Engineer: The target is a DUF4174 domain-containing protein from Flavobacteriaceae.

Target sequence: MKLLVAIAAFLMTYTISSQDLATFKWQKRLVVLVSSNWESEPVQEQLNLFDLNKKEIEERELLLIKLSPLSKELKNYGIDKSFKGVLLIGKDGELKSRYNMVVQPSTLFELVDNMPMRQAEIRNRH

Starting nanobody, numbered sequentially: QVQLVESGGSLVQPGGSLRLSCAASGRTVSDLSMGWFRQAPGKEREFVAAISSPLGITNYADSAKGRFTLSRDNTKNTVYLQMNSLKPDDTAVYYCAADPAYIELTGAELFAYWGQGTQVTVSS

The predicted pose of the binder on its target:
């Protein structure tokens, strides 16, 4: 009867593998953790604080990003290779603040909540 | 806390196909960057494929491109690796890895959570 060679047809889509943080512009605010040692106590404490505040992070459309200090993405913000800590990047793609670890999530929330775009978002809620 | 359980590893003939599964618990797979790594005896662990949260952007190692396909099933909270045209060089323990952050790099050190692994053997 029939011989059928079923080759899984790959959908003709242009898959763009993007490592570029500019992809998130106008979609997300970014909380960028920069470290060369992810097992260190300050980094782990910082990650735990963000996990405990996941709801508040999601409410503000904050996206957690992990980068090495050597990441080429950091040059776009004027961050040198010696920096380790936390960066806050607005929806406009601009660096708003930087911190040494450990920063309280509430500190980030206060800065975000004072941004004009955030205040407009709050006004437009149901 | 995220827990990962791989399954689907087995013995297959060269040219065969296999689908690996990684079931996640503790977090929704759509909120996780997830990937597959493999390690053959006497070799370093190597990247195979990953899908990044939240945009679902995929990345494949050169050895996997065109043969392996990563997918997510949010209703089963599971990530799959479909492996086609398998070669003896694909023989390894395959590990599922996950992280709640967006991960730009394919390095194993960025992933916080790991499964125990599932053995894939490609032999005639």
């Amino acid at each position: 009867m029939k011989l059928l060679v079923a080759i899984a047809a790959f959908l003709m889509t242009y898959t763009i593998s993007s490592q570029d943080l500019a992809t998130f512009k106008w979609q997300k605010r970014l909380v960028v953790l920069v470290s060369s040692n992810w097992e260190s106590e300050p980094v782990q404490e910082q990650l735990n604080l963000f996990d405990l505040n996941k709801k508040e992070i999601e409410e503000r459309e904050l996206l957690l990003i992990k980068l090495s200090p050597l990441s080429k993405e950091l040059k776009n913000y004027g961050i040198d290779k010696s920096f380790k800590g936390v960066l806050l990047i607005g929806k406009d793609g601009e660096l708003k603040s930087r911190y040494n670890m450990v920063v309280q999530p509430s500190t980030l929330f206060e800065l975000v909540d004072n941004m004009p775009m955030r205040q407009a978002e709050i006004r437009n809620r149901h | 806390q995220v827990q990962l359980v791989e399954s689907g590893g087995s013995l297959v003939q060269p040219g065969g196909s296999l689908r690996l599964s990684c079931a996640a618990s503790g977090r929704t797979v759509s909120d996780l960057s997830m990937g597959w790594f493999r390690q053959a005896p006497g070799k370093e662990r190597e990247f195979v494929a990953a899908i990044s949260s939240p945009l679902g952007i995929t990345n494949y190692a050169d050895s996997a491109k065109g043969r392996f396909t990563l997918s997510r099933d949010n209703t089963k909270n599971t990530v799959y690796l479909q492996m086609n045209s398998l070669k003896p060089d694909d023989t390894a323990v395959y590990y599922c890895a996950a992280d709640p952050a967006y991960i730009e790099l394919t390095g194993a050190e960025l992933f916080a959570y790991w499964g125990q692994g599932t053995q894939v053997t490609v032999s005639s």

Analyst: Every structure and binding outcome here is a computational estimate, and none has been measured.

Engineer: Does changing the binder's aspartate 99 to histidine, in CDR3, weaken binding?

Analyst: Yes, it is predicted to bind more weakly. The change removes a negative charge, but neither version has a reliable pose, so contacts cannot explain the drop.

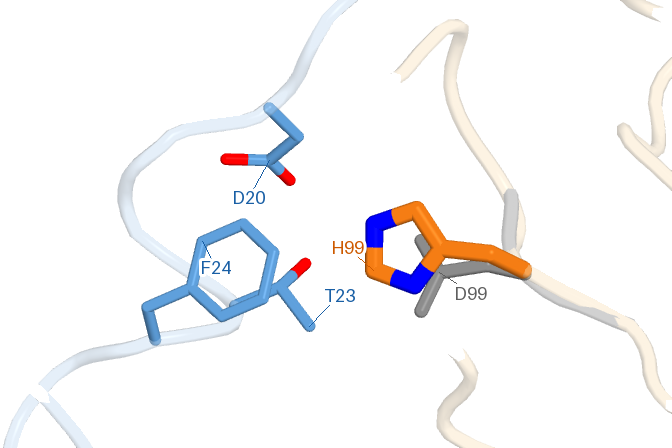
Aspartate 99 to histidine near target Asp20, Thr23 and Phe24, with the old binder overlaid on the new pose (old side chain gray, new orange, target residues blue). Each close-up shows one of several predicted models, with close polar atoms joined by dashes; some don't hold up in repeat predictions, and the text doesn't count them.

Engineer: Would serine 33 to aspartate, in CDR1, tighten or loosen the grip?

Analyst: Loosen it, by prediction. The binder's placement is uncertain with or without the added charge, leaving the cause open.

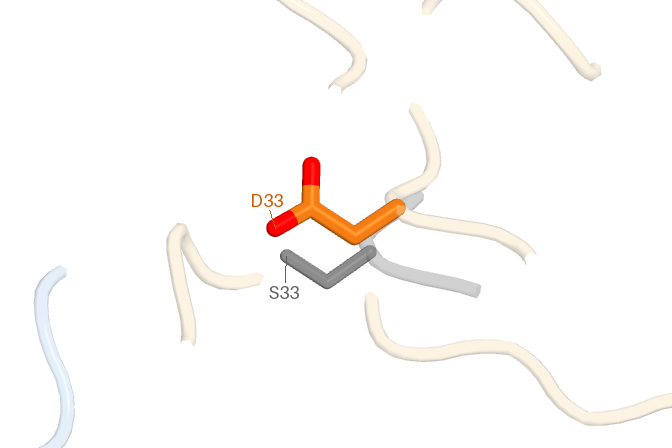
Serine 33 to aspartate, with no target residue close enough to draw.

Engineer: Would tyrosine 102 to arginine, in CDR3, be preferred over the incumbent?

Analyst: No, the starting design is expected to bind better. A flexible cation replaces an aromatic ring, with no trustworthy pose on either side.

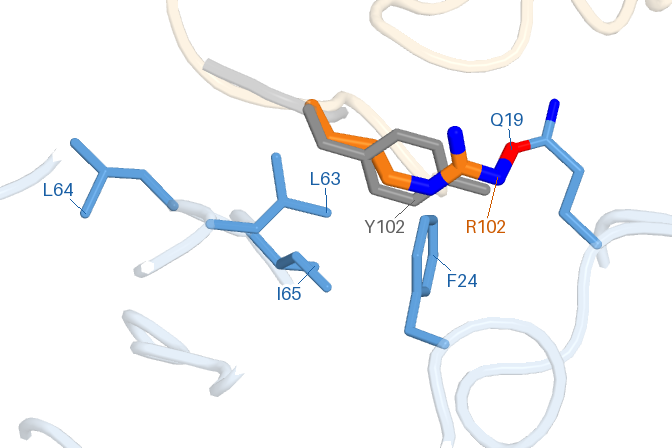
Tyrosine 102 to arginine near target Phe24, Leu63 and Ile65, with the old binder overlaid on the new pose.

Engineer: Is binding weaker with isoleucine 57 to threonine in CDR2, plus alanine 101 to isoleucine in CDR3?

Analyst: Not weaker, just about equivalent in the predictions. The pose remains unresolved, and the starting design stays.

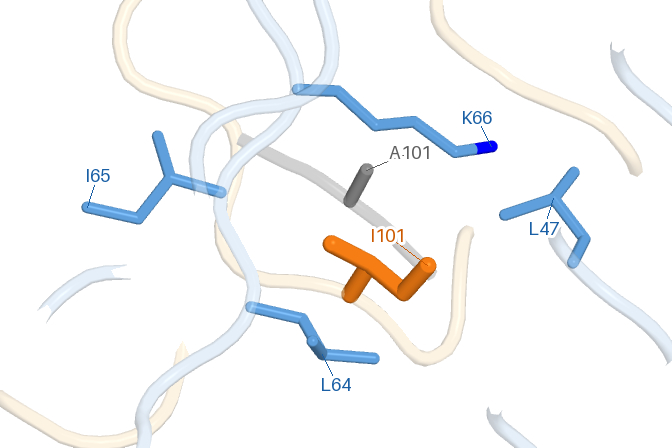
Alanine 101 to isoleucine near target Leu47, Leu64 and Lys66.

Engineer: What does alanine 101 to leucine, alone, do to the grip?

Analyst: It is predicted to tighten it, so this mutant becomes the incumbent. A credible pose emerges, with Leu101 against the target's strand residues Leu64 and Lys66. Leucine probably buries greasy surface that alanine cannot reach. Isoleucine brought no such gain, perhaps because it branches closer to the backbone, though it came with another change.

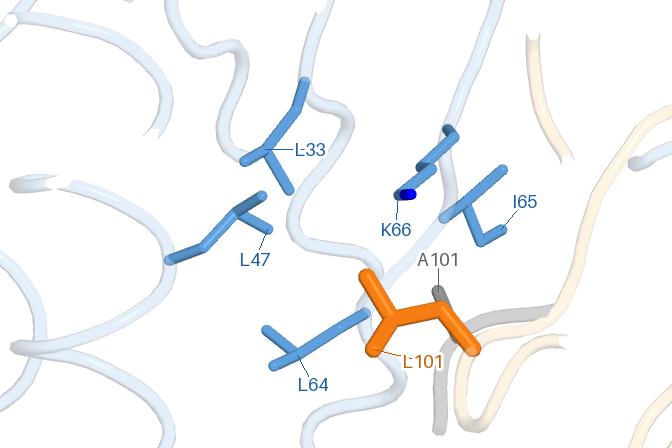
Alanine 101 to leucine near target Leu47, Leu64 and Lys66.

Engineer: Is glutamate 104 to isoleucine, in CDR3, preferable?

Analyst: No, the incumbent has the better predicted binding. Glu104 lies against target Leu67 and hydrogen-bonds to target Ser71. Isoleucine's side chain cannot make that bond, which may be why the pose becomes uncertain.

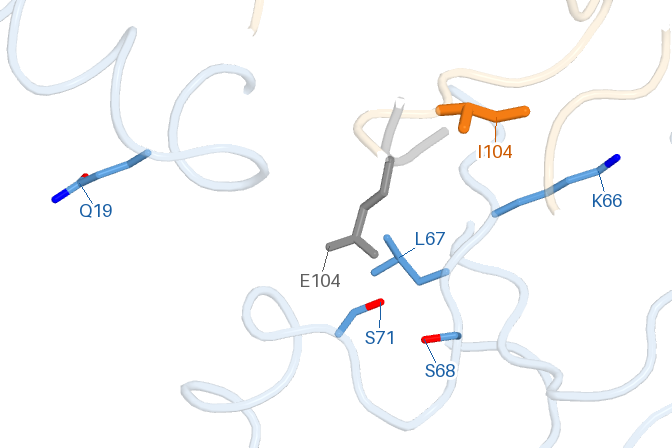
Glutamate 104 to isoleucine near target Gln19, Leu67 and Ser71.

Engineer: Do proline 100 to leucine and leucine 101 to alanine together weaken binding?

Analyst: Yes, greatly, by prediction, and the pose is no longer reliable. Alanine gives up the side chain touching target Leu64 and Lys66. Pro100 has no lasting contact but may stiffen the loop, so either change could contribute.

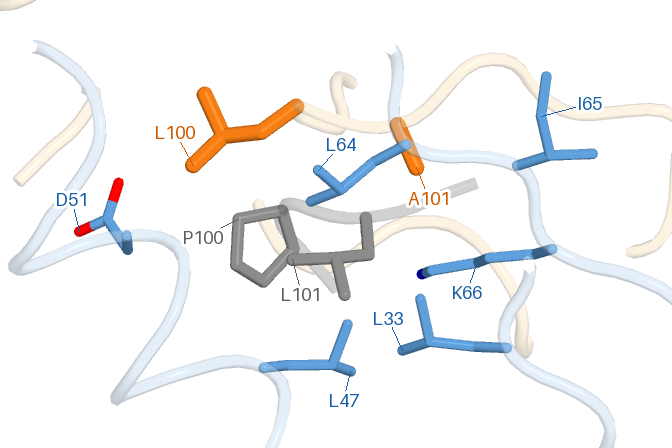
Proline 100 to leucine and leucine 101 to alanine near target Leu47, Asp51, Leu64 and Lys66.

Engineer: Would threonine 106 to serine, in CDR3, tighten or loosen the hold?

Analyst: The modelled hold loosens. Neither residue touches the target consistently, yet the pose moves. Threonine's methyl group might help shape the loop, but the contacts give no answer.

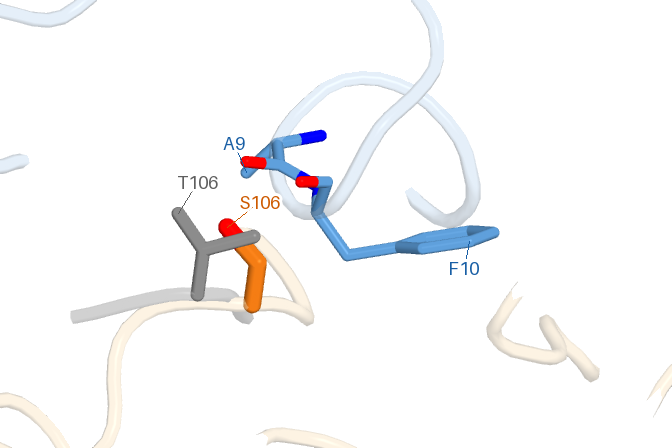
Threonine 106 to serine near target Ala9 and Phe10.

Engineer: Would leucine 55 to arginine in CDR2, with leucine 110 to phenylalanine in CDR3, beat the incumbent?

Analyst: Yes, it is predicted to bind better, and both changes carry forward. Arg55 keeps leucine's contact with Phe24 in a target helix, and also reaches Thr23, hydrogen-bonding to its backbone. Phe110 retains the contact with target Trp38 and the backbone hydrogen bond to Lys66, while its broader ring also rests against Lys66, Leu67 and Ser68.

Elsewhere, the binder's Ile103 gains a backbone hydrogen bond to target Gln19, and Asp99 loses its packing against Lys66. Both new side chains cover more surface, but their contributions cannot be separated.

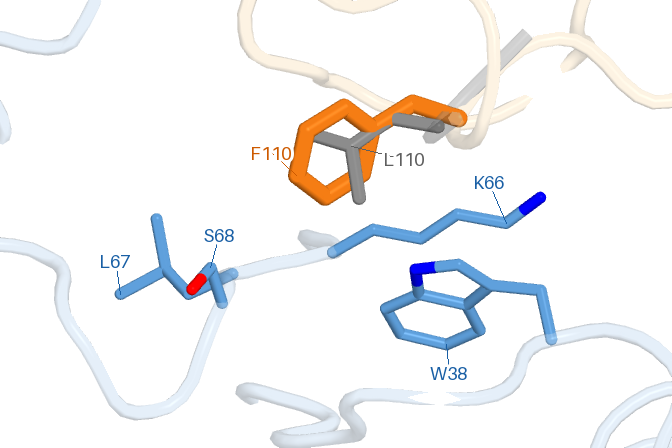
Leucine 110 to phenylalanine near target Trp38, Lys66, Leu67 and Ser68.

Engineer: Does aspartate 99 to lysine, with alanine 112 to valine in CDR3, make a weaker binder?

Analyst: Yes, a far weaker one in the predictions, with no dependable pose. Asp99 forms a salt bridge with target Lys66, and lysine would turn that attraction into repulsion. Ala112 only grazes Lys66, so valine might add crowding.

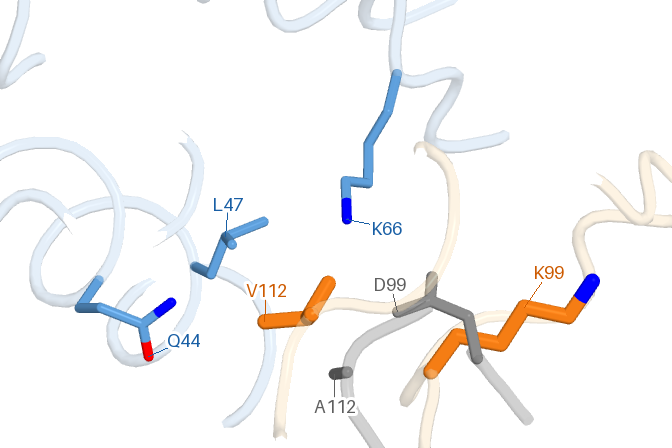
Aspartate 99 to lysine and alanine 112 to valine near target Gln44, Leu47 and Lys66.

Engineer: How does the grip respond to arginine 55 to glutamate plus phenylalanine 110 to threonine?

Analyst: It is expected to loosen sharply, and the pose becomes uncertain. Glutamate cannot donate arginine's hydrogen bond to the backbone of target Thr23, and threonine offers little to cover Trp38. Either loss could matter.

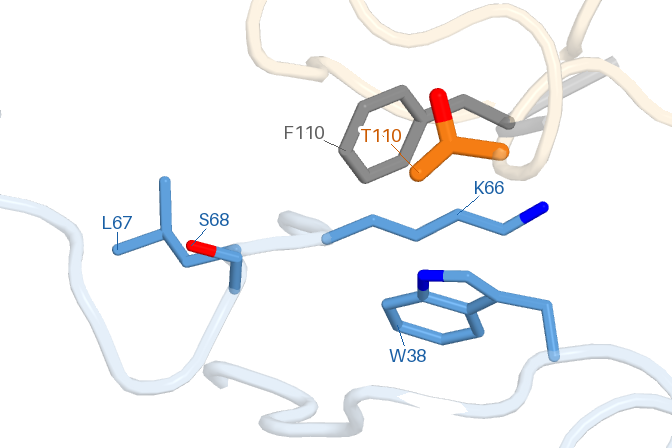
Phenylalanine 110 to threonine near target Trp38, Lys66, Leu67 and Ser68.

Engineer: Would tyrosine 102 to valine be preferred?

Analyst: No, the incumbent is predicted to bind far better. Tyr102 pairs its backbone with target Leu64 and Lys66, while its side chain touches Gln19, Leu21, Phe24, Leu63 and Ile65. Valine keeps the pairing but reaches only Leu63 and Ile65.

The binder's Arg27 also loses its salt bridge to target Asp51, and Ile103 its bond to Gln19, although Glu104 gains contact with Leu67. Backbone pairing appears insufficient without a large side chain bridging strand and helix.

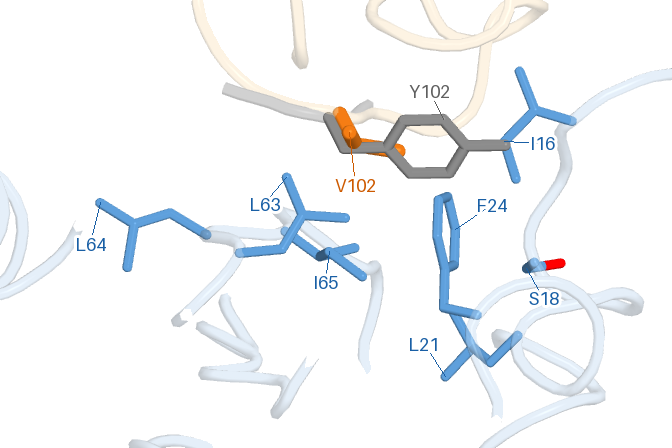
Tyrosine 102 to valine near target Leu21, Phe24, Leu63 and Ile65.

Engineer: Is binding weaker with leucine 105 to tyrosine and alanine 112 to glutamate, both in CDR3?

Analyst: Yes, much weaker, by prediction. Unlike leucine, Tyr105 settles against target Leu67, Ser68 and Ser71, hydrogen-bonding to Ser71, while Glu112 loses alanine's faint touch on Lys66.

The pose moves too. The binder's Tyr102 gains a hydrogen bond to Gln19 but leaves Leu21, Ile103 loses its hold on Gln19 and Lys66, and Glu104 meets Leu67 but approaches the like-charged target Glu73. The new contacts seem to cost more than they return, though neither change can be singled out.

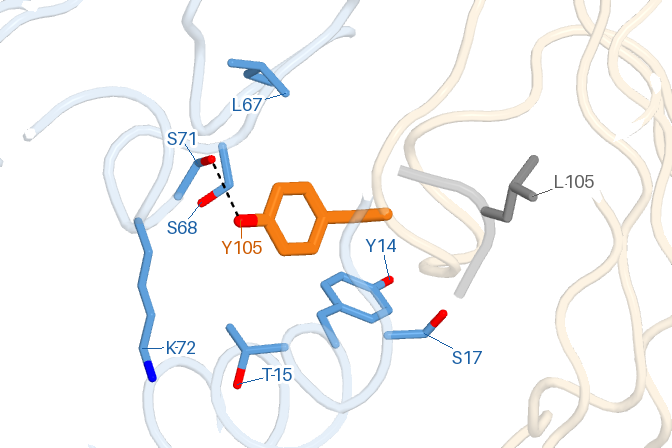
Leucine 105 to tyrosine near target Leu67, Ser68 and Ser71, with the old binder overlaid on the new pose.

Engineer: Would arginine 55 to leucine, with phenylalanine 110 to aspartate, tighten or loosen the grip?

Analyst: Loosen it greatly, in the predictions, leaving no credible pose. Leucine forfeits the bond to target Thr23, but an earlier incumbent held a pose with Leu55. That casts suspicion on aspartate, a small charged group where a ring had covered target Trp38 and Leu67.

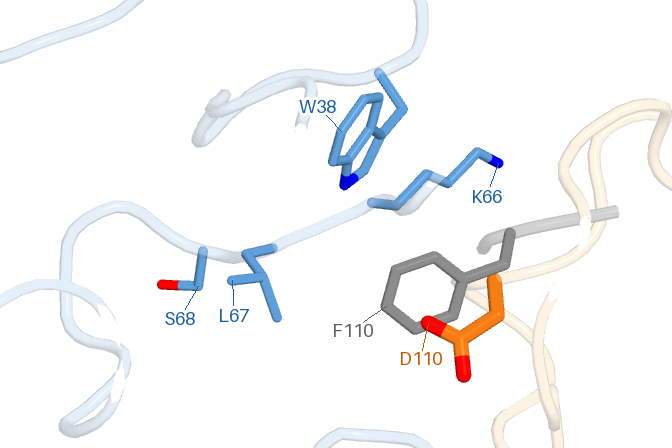
Phenylalanine 110 to aspartate near target Trp38, Lys66, Leu67 and Ser68.

Engineer: Is phenylalanine 111 to tyrosine, in CDR3, preferred over the incumbent?

Analyst: Yes, it is expected to bind better and becomes the incumbent. Neither ring has a persistent target contact, so the interface does not explain the gain from the added hydroxyl.

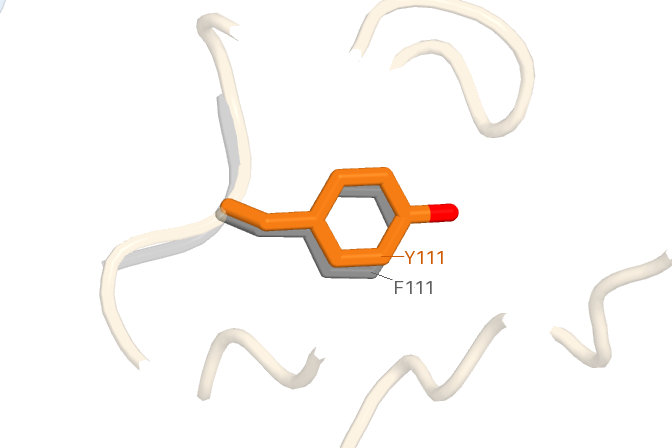
Phenylalanine 111 to tyrosine, with no target residue close enough to draw.

Engineer: Does serine 33 to aspartate, now paired with alanine 112 to serine, weaken binding?

Analyst: Yes, predicted binding falls. Position 33 makes no regular contact either way. Ser112 adds a hydrogen bond to target Lys66, and the binder's Gln1 adds one to Asp51. However, Pro54 loses contact with target Leu63, Tyr102 with Leu21, and Glu104 with Gln19. Asp33 also fared worse alone in the starting design, so serine may not be responsible.

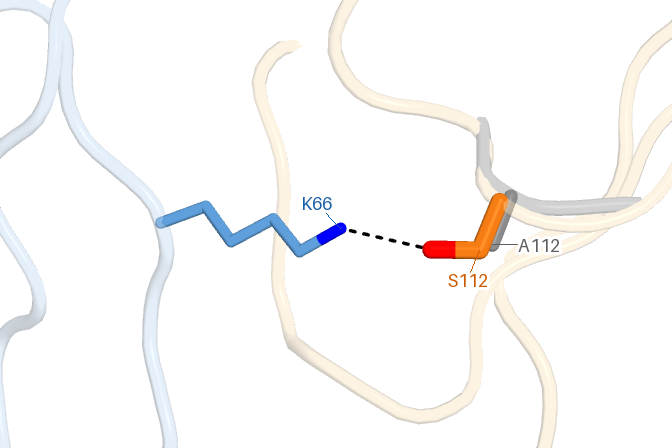
Alanine 112 to serine near target Lys66.

Engineer: Would tyrosine 102 to phenylalanine tighten or loosen the hold?

Analyst: Loosen it, by prediction. The backbone pairing and most ring contacts survive, but target Leu21 slips out of reach, and the binder's Glu104 loses Gln19. The hydroxyl seems to complete the fit, even without an evident hydrogen bond of its own.

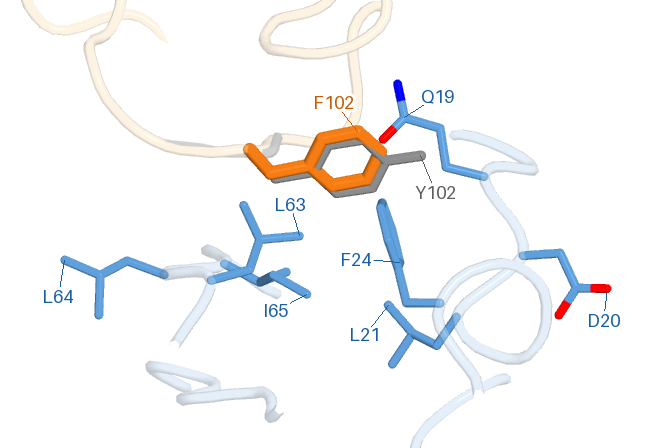
Tyrosine 102 to phenylalanine near target Gln19, Leu21, Phe24 and Ile65.

Engineer: Which design comes out best overall?

Analyst: The one combining leucine 55 to arginine, alanine 101 to leucine, leucine 110 to phenylalanine and phenylalanine 111 to tyrosine. Its predicted binding is far better than the start's, and its interface is modelled with confidence.

Final sequence: QVQLVESGGSLVQPGGSLRLSCAASGRTVSDLSMGWFRQAPGKEREFVAAISSPRGITNYADSAKGRFTLSRDNTKNTVYLQMNSLKPDDTAVYYCAADPLYIELTGAEFYAYWGQGTQVTVSS

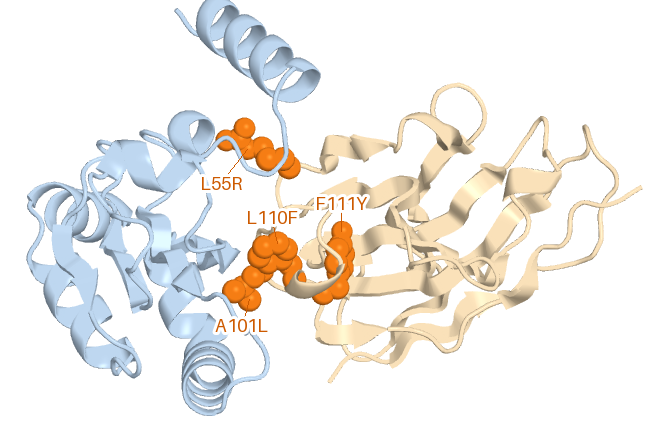
The final complex, with the target pale blue, the binder pale orange and side chains differing from the start as orange spheres.

Engineer: What does this target want from a binder?

Analyst: The predictions favor a CDR3 that pairs its backbone with the target strand at Leu64 and Lys66, then covers the surface on either side. That means leucine at binder position 101, against Leu47, Leu64 and Lys66, and tyrosine at 102, spanning Leu63 and Ile65 to Leu21 and Phe24. At 110 they favor a large hydrophobic side chain, such as phenylalanine, beside Trp38.

Polar contacts complete the modelled interface: the binder's Asp99 with target Lys66, Arg27 with Asp51, Arg55 with the Thr23 backbone, and the Ile103 backbone with Gln19. Glutamate at 104, threonine at 106 and tyrosine at 111 are also favored, the latter two for unclear reasons.

The predictions discourage shrinking 101 or 102, and aspartate at 33. Mutants with a positive charge at 99 or a small polar residue at 110 also fare poorly, though those changes came in pairs. Extra hydrogen bonds appear not to pay when they come with lost packing around Tyr102.